The binder covered a broad, mostly helical surface of a PadR family transcriptional regulator from an unclassified Rhodococcus. Its two helices lay against largely hydrophobic patches, and a short strand paired with a strand of the target.

Target sequence: MVSRSASETRSGDVAIPGPVVSTAQARIGKFWSLTTSQVYRELAAMERQGLIEAGEKGPRDRKPYLLTEAGRTAFAEWIDREPGDENIRHPLLLTVAFGDHLSPERLASMLAEHRRRHEEQLAAYEQQAAADILPPHAAATLDFGILYERAVLEWFDRVRDRLEPGPVSAADRTT

Starting binder: SLLEAYLQIFPMLASQVLNDDDDDDEENEFGLTKIKIILKMFFHMMNEVAEANGEPPIVEFDDDDQ

Predicted complex (target, then binder):
Amino acid sequence: MVSRSASETRSGDVAIPGPVVSTAQARIGKFWSLTTSQVYRELAAMERQGLIEAGEKGPRDRKPYLLTEAGRTAFAEWIDREPGDENIRHPLLLTVAFGDHLSPERLASMLAEHRRRHEEQLAAYEQQAAADILPPHAAATLDFGILYERAVLEWFDRVRDRLEPGPVSAADRTT
Amino acid sequence: SLLEAYLQIFPMLASQVLNDDDDDDEENEFGLTKIKIILKMFFHMMNEVAEANGEPPIVEFDDDDQ
Repeated sequence: MVSRSASETRSGDVAIPGPVVSTAQARIGKFWSLTTSQVYRELAAMERQGLIEAGEKGPRDRKPYLLTEAGRTAFAEWIDREPGDENIRHPLLLTVAFGDHLSPERLASMLAEHRRRHEEQLAAYEQQAAADILPPHAAATLDFGILYERAVLEWFDRVRDRLEPGPVSAADRTT
Repeated sequence: SLLEAYLQIFPMLASQVLNDDDDDDEENEFGLTKIKIILKMFFHMMNEVAEANGEPPIVEFDDDDQ
């Protein structure tokens, strides 16, 4: 009785459940460190807890889920909690802090590769911000991403300047 | 689109959950594992997209990827 099945191939500006869900899973799948079986185990647990309702499987064994009122309440209660302490997690900081253990060529190569990744991320955020007027909470979150990436890129420039050849070449470092 | 905007920010938000020191399978004081929290966030965001598009708030998961 639910809406369009995930197997439908319609597309356009309107969000269509099938292609939309597959695209979302593909894009965040790289971020999931857990197996598909763990995801399904958690979905089953959420269903047993009454947080979601499962519908009948459609073609290709796609299973629809609906968030219940209890699920909405559980999320609202969780998000109302006090946020934890902030932690900076930037693995490249270890590489830079102990960079004299690497050859200059290897360190420069790592820095250049990671700088490019951040440039690409910033461009993606800026393109999204220019494309649409977003709801305020989404816009504020995207703003953080943009400011964060800009700060990281400035840091890369400062690292390059500090690690340029010769301790007496300070004039190039300060401009 | 709103969908694309949420897809851009979701990894950033999910990383805030995964950067906790807790084990992936540990339940917090609300009985929630990290994956349950990420799934709840995903459901919430997809519901907002569906509402903006005048569509029912249904999320489907693809079983063929097992």

All structures and all effects on binding were computed, not measured. Each step made two replacements in the parent sequence, the best binder up to that point.

## Step 1: F43A and F61W

Binder F43, in the second helix, packed against target L43, I52, Y65 and L67, and strand residue F61 against Q25, L43 and Y65. The variant ranked lower and had no reliable pose. Alanine may have left a cavity, or tryptophan may have crowded the site.

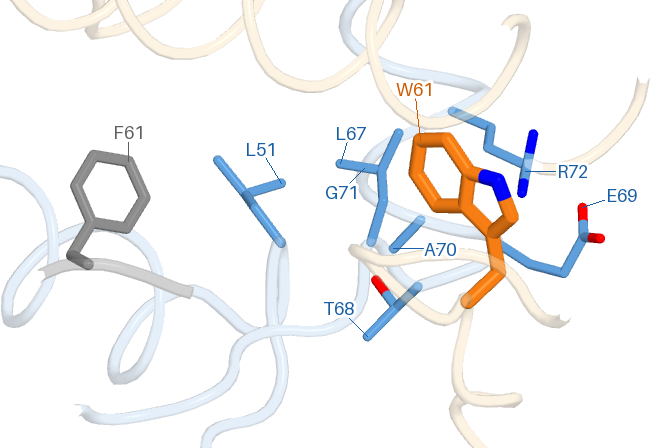
F61W overlaid on the parent pose near target L51, L67 and R72, with the old side chain gray, the new one orange and the target blue. Dashes in these pictures mark polar contacts in a single prediction; the text goes by what most predictions agree on, which may be fewer bonds.

## Step 2: I9W and N53F

In the first helix, I9 touched target A138, T141 and L142; N53 had no lasting contact. Computed binding went down sharply, and the placement became uncertain. Tryptophan was perhaps too large for the space isoleucine filled.

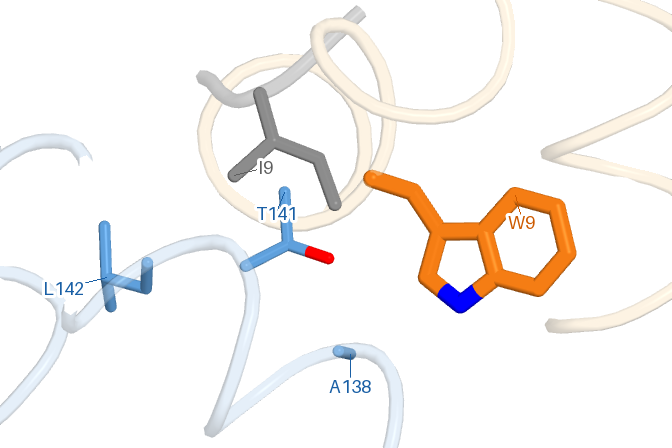
I9W overlaid on the parent pose, with target A138, T141 and L142.

## Step 3: I38T and E55M

Second-helix I38 rested on target W32, while loop residue E55 grazed P17. This pair scored far below the parent, without a dependable pose. Polar threonine may have been a poor partner for the tryptophan ring.

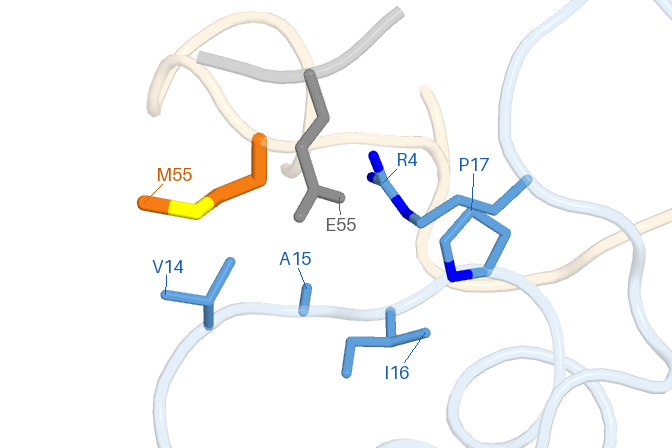
E55M overlaid on the parent pose, with target V14, I16 and P17.

## Step 4: M12N and S15W

M12 lay on target T141 and G145; nearby S15 made no regular contact. The predicted effect was strongly negative, and no clear pose emerged. Lost methionine packing or added tryptophan bulk could each be responsible.

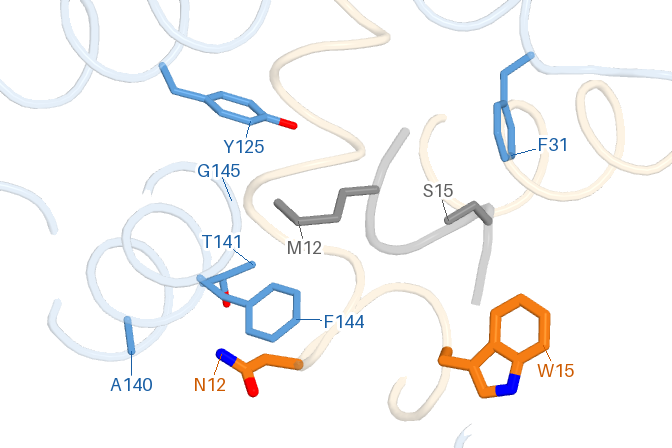
M12N and S15W overlaid on the parent pose, with target F31, T141 and G145.

## Step 5: S15K and H44L

S15 had no stable partner, and second-helix H44 touched target F75. The variant ranked higher and became the parent sequence. K15 stayed unengaged, whereas L44 reached target L67 and R72 as well as F75. Leucine probably suited this mostly nonpolar patch better, though its effect was not isolated.

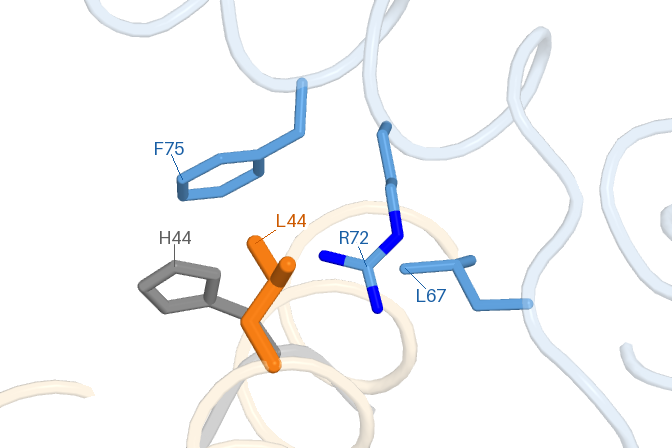
H44L with target L67, R72 and F75.

## Step 6: F42Y and D63E

Second-helix F42 packed on target A24 and I28, and tail residue D63 formed a salt bridge with K57. The ranking hardly moved, so the parent stayed. Y42 touched target I28 and W32, while E63 lay against K57, D61 and K63 without the bridge. Both conservative changes seemed tolerable.

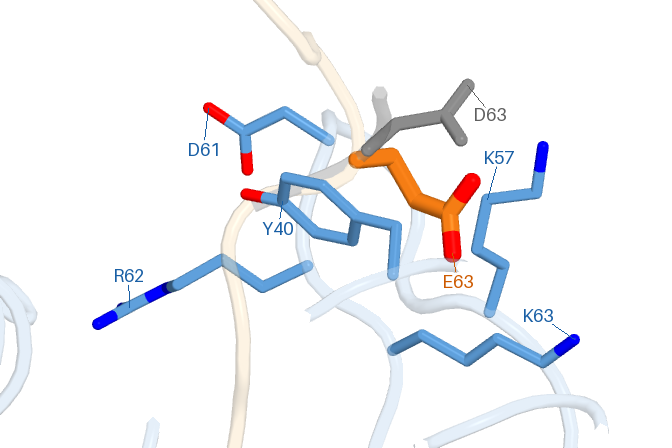
D63E with target K57, D61 and K63.

## Step 7: F42S and F61L

F42 contacted target A24 and I28, and F61 now touched Y40, L43 and Y65. Computed binding fell steeply, leaving no trustworthy pose. Removing two aromatic rings probably cost too much hydrophobic packing.

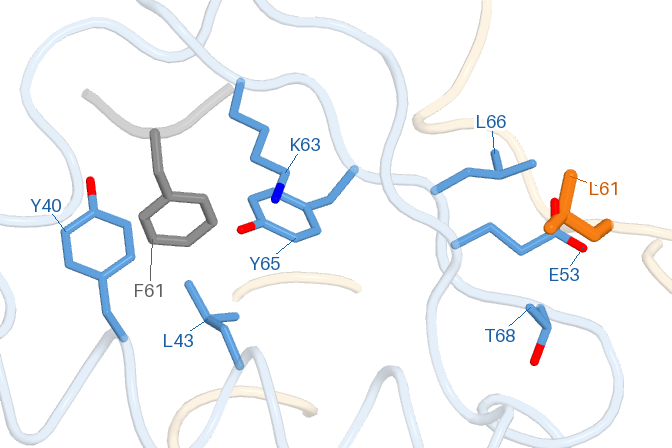
F61L overlaid on the parent pose, with target Y40, L43 and Y65.

## Step 8: A5T and F42Y

First-helix A5 sat against target Q128 and L134, and F42 against A24 and I28. The variant scored level with the parent and was not kept. T5 retained only L134 and Y42 only I28, again suggesting that either aromatic ring could serve at binder position 42.

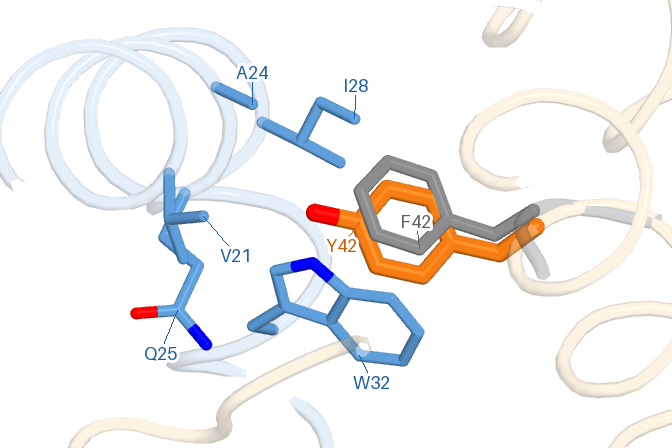
F42Y with target A24, I28 and W32.

## Step 9: I9S and D63I

I9 packed on target T141 and L142, while D63 paired with K57. The variant ranked much lower and could not be placed reliably. With step 2, this suggested that binder position 9 needed a medium-sized hydrophobe, although both tests included another replacement.

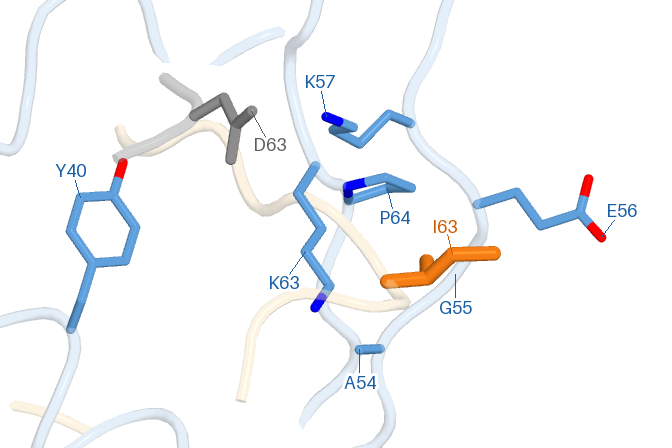
D63I overlaid on the parent pose, with target Y40, K57 and K63.

## Step 10: A5P and L18I

A5 touched target Q128 and L134; L18, later in the same helix, touched W32. The predicted effect was negative. P5 kept both contacts and added target D132, but I18 lost its partner. That loss, or proline straining the helix, may explain the drop.

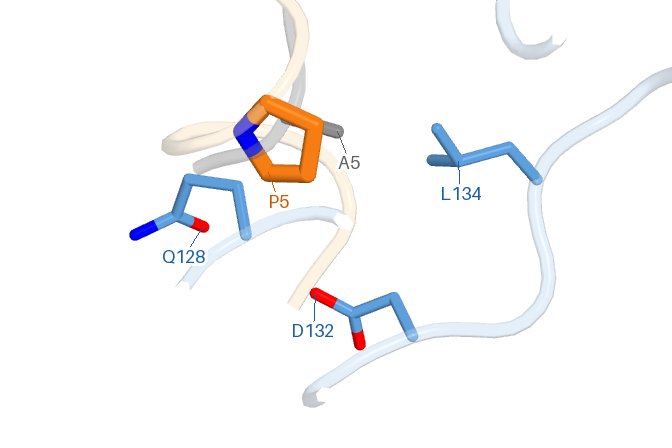
A5P with target Q128, D132 and L134.

## Step 11: I35S and K36W

Early in the second helix, I35 touched target L34 and E42, while K36 packed on E42 and M46 and hydrogen-bonded to Q49. Computed binding went far down, with no convincing pose. Serine offers little packing, and tryptophan may have fitted this partly polar site badly.

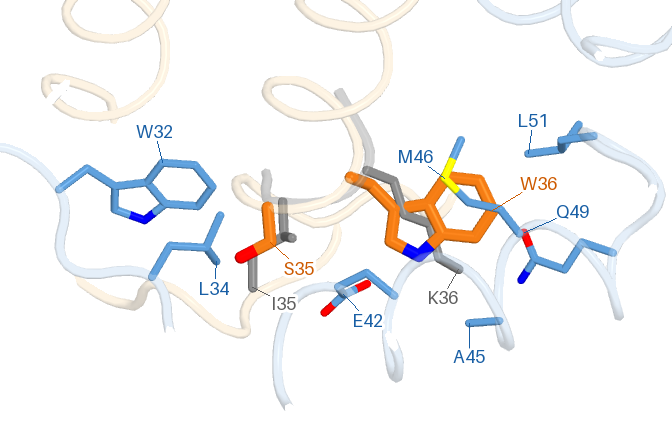
I35S and K36W with target L34, E42, M46 and Q49.

## Step 12: E4Q and E60P

E4 brushed target Q128, and strand residue E60 lay against R62 and P64. The pair scored far below the parent, and its pose was uncertain. Proline, lacking a backbone NH and restricted in shape, may have disturbed the pairing strand.

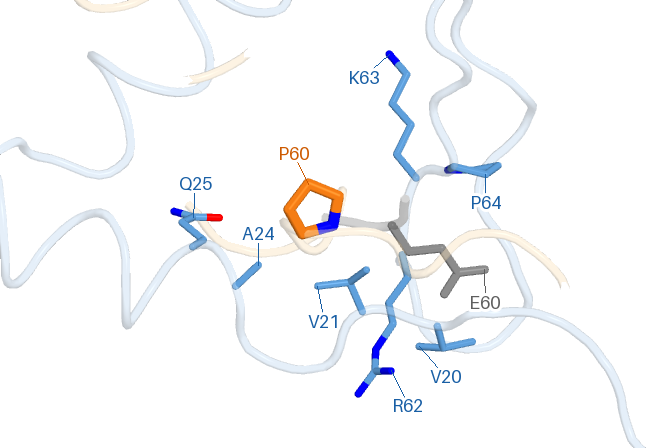
E60P overlaid on the parent pose, with target R62, K63 and P64.

## Step 13: D20E and K40L

Loop residue D20 had no persistent contact; second-helix K40 lay on target M46, L51 and F75. Computed binding went up substantially, and both replacements were carried forward. E20 formed a salt bridge with target R81, and L40 packed on M46, G71 and F75. Glutamate's longer reach and the removal of a charge from a hydrophobic patch could both have helped.

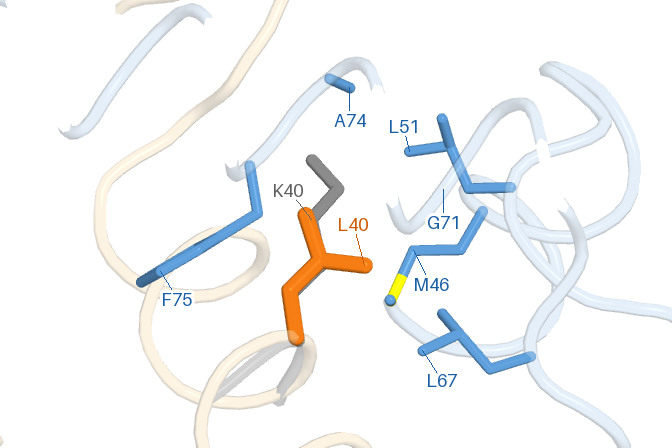
K40L with target M46, G71 and F75.

## Step 14: N19D and K36Q

N19, ending the first helix, touched target R89; K36 touched M46 and hydrogen-bonded to Q49. The predicted effect was neutral, and the parent was retained. D19 only grazed target N87, while Q36 hydrogen-bonded to E42 and packed on M46. A loss and a gain may have cancelled.

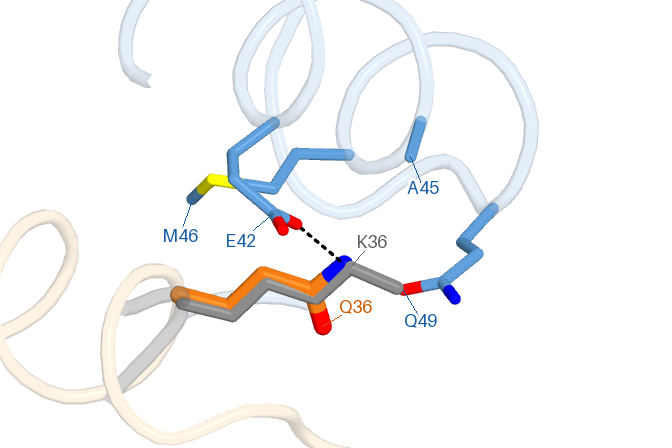
K36Q with target E42, M46 and Q49.

## Step 15: I35T and D63L

I35 contacted target W32, L34 and E42, and D63 bridged to K57. The variant ranked alongside the parent without replacing it. T35 kept only E42, and L63 touched target Y40 and K63. The salt bridge looked dispensable, which pointed toward I9S as the problem in step 9.

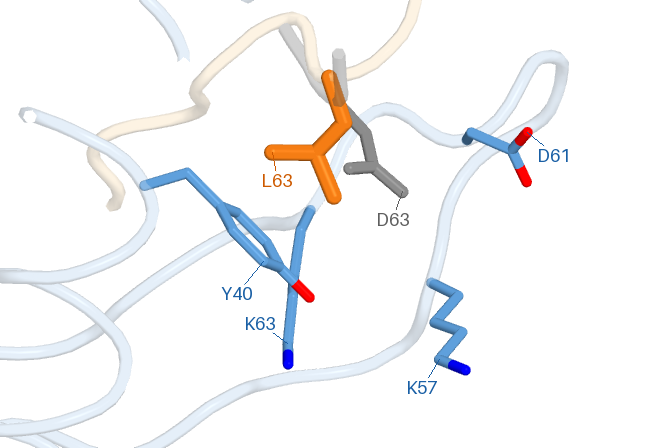
D63L with target Y40, K57 and K63.

## Step 16: Y6V and E20Q

First-helix Y6 packed on target L134, P135 and A138, while E20 paired with R81. Computed binding held steady, so the parent stood. V6 lost its contacts, and Q20 merely skimmed target W78. Apparently neither original interaction was essential, hinting that K40L mattered more in step 13.

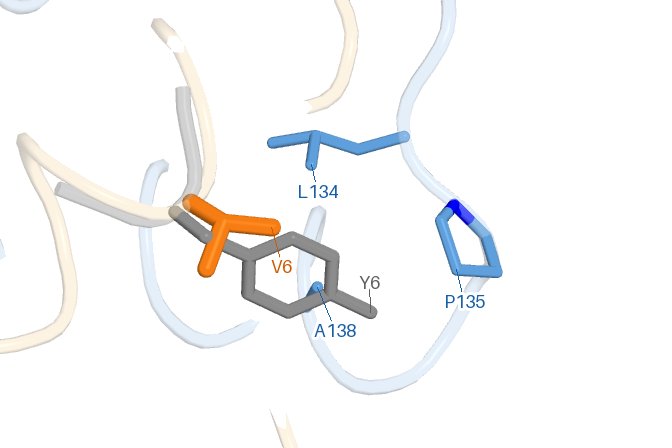
Y6V with target L134, P135 and A138.

## Step 17: D22G and K36Q

Loop residue D22 had no consistent partner; K36 touched target M46 and hydrogen-bonded to Q49. This variant scored above the parent and was kept. Q36 again hydrogen-bonded to target E42, while G22 remained unengaged. Contacts did not explain the difference from step 14; glycine may have relaxed the loop, or N19D may earlier have masked a benefit.

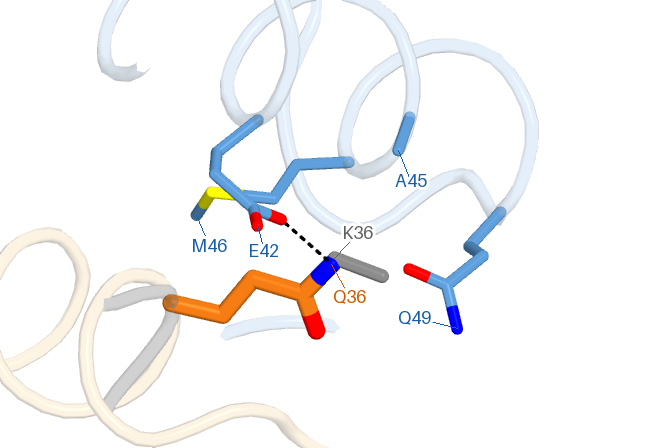
K36Q with target E42, A45, M46 and Q49.

## The resulting design

The best design carried S15K, D20E, D22G, K36Q, K40L and H44L. It ranked far higher than the start, with a confidently predicted interface.

Final binder: SLLEAYLQIFPMLAKQVLNEDGDDDEENEFGLTKIQIILLMFFLMMNEVAEANGEPPIVEFDDDDQ

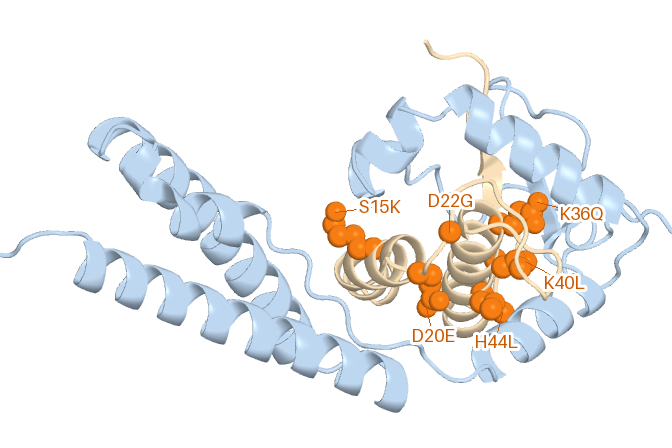
The final complex, with the target pale blue, the binder pale orange and the changed side chains as orange spheres.

The predictions favored a hydrophobic second helix: leucines at binder positions 40 and 44 around target F75, I38 against W32, an aromatic ring at 42 against I28, and F43 against L43, I52, Y65 and L67. They also favored keeping binder I9 and M12 near target T141, and F61 on an intact strand paired with target K63 and Y65. Glutamine at binder position 36 could hydrogen-bond to target E42, while positions 6, 20 and 63 appeared forgiving.

Because replacements came in pairs, these preferences remain inferences. The predictions argued against small or polar residues in the hydrophobic core, tryptophan at closely packed positions, and proline in the first helix or the strand.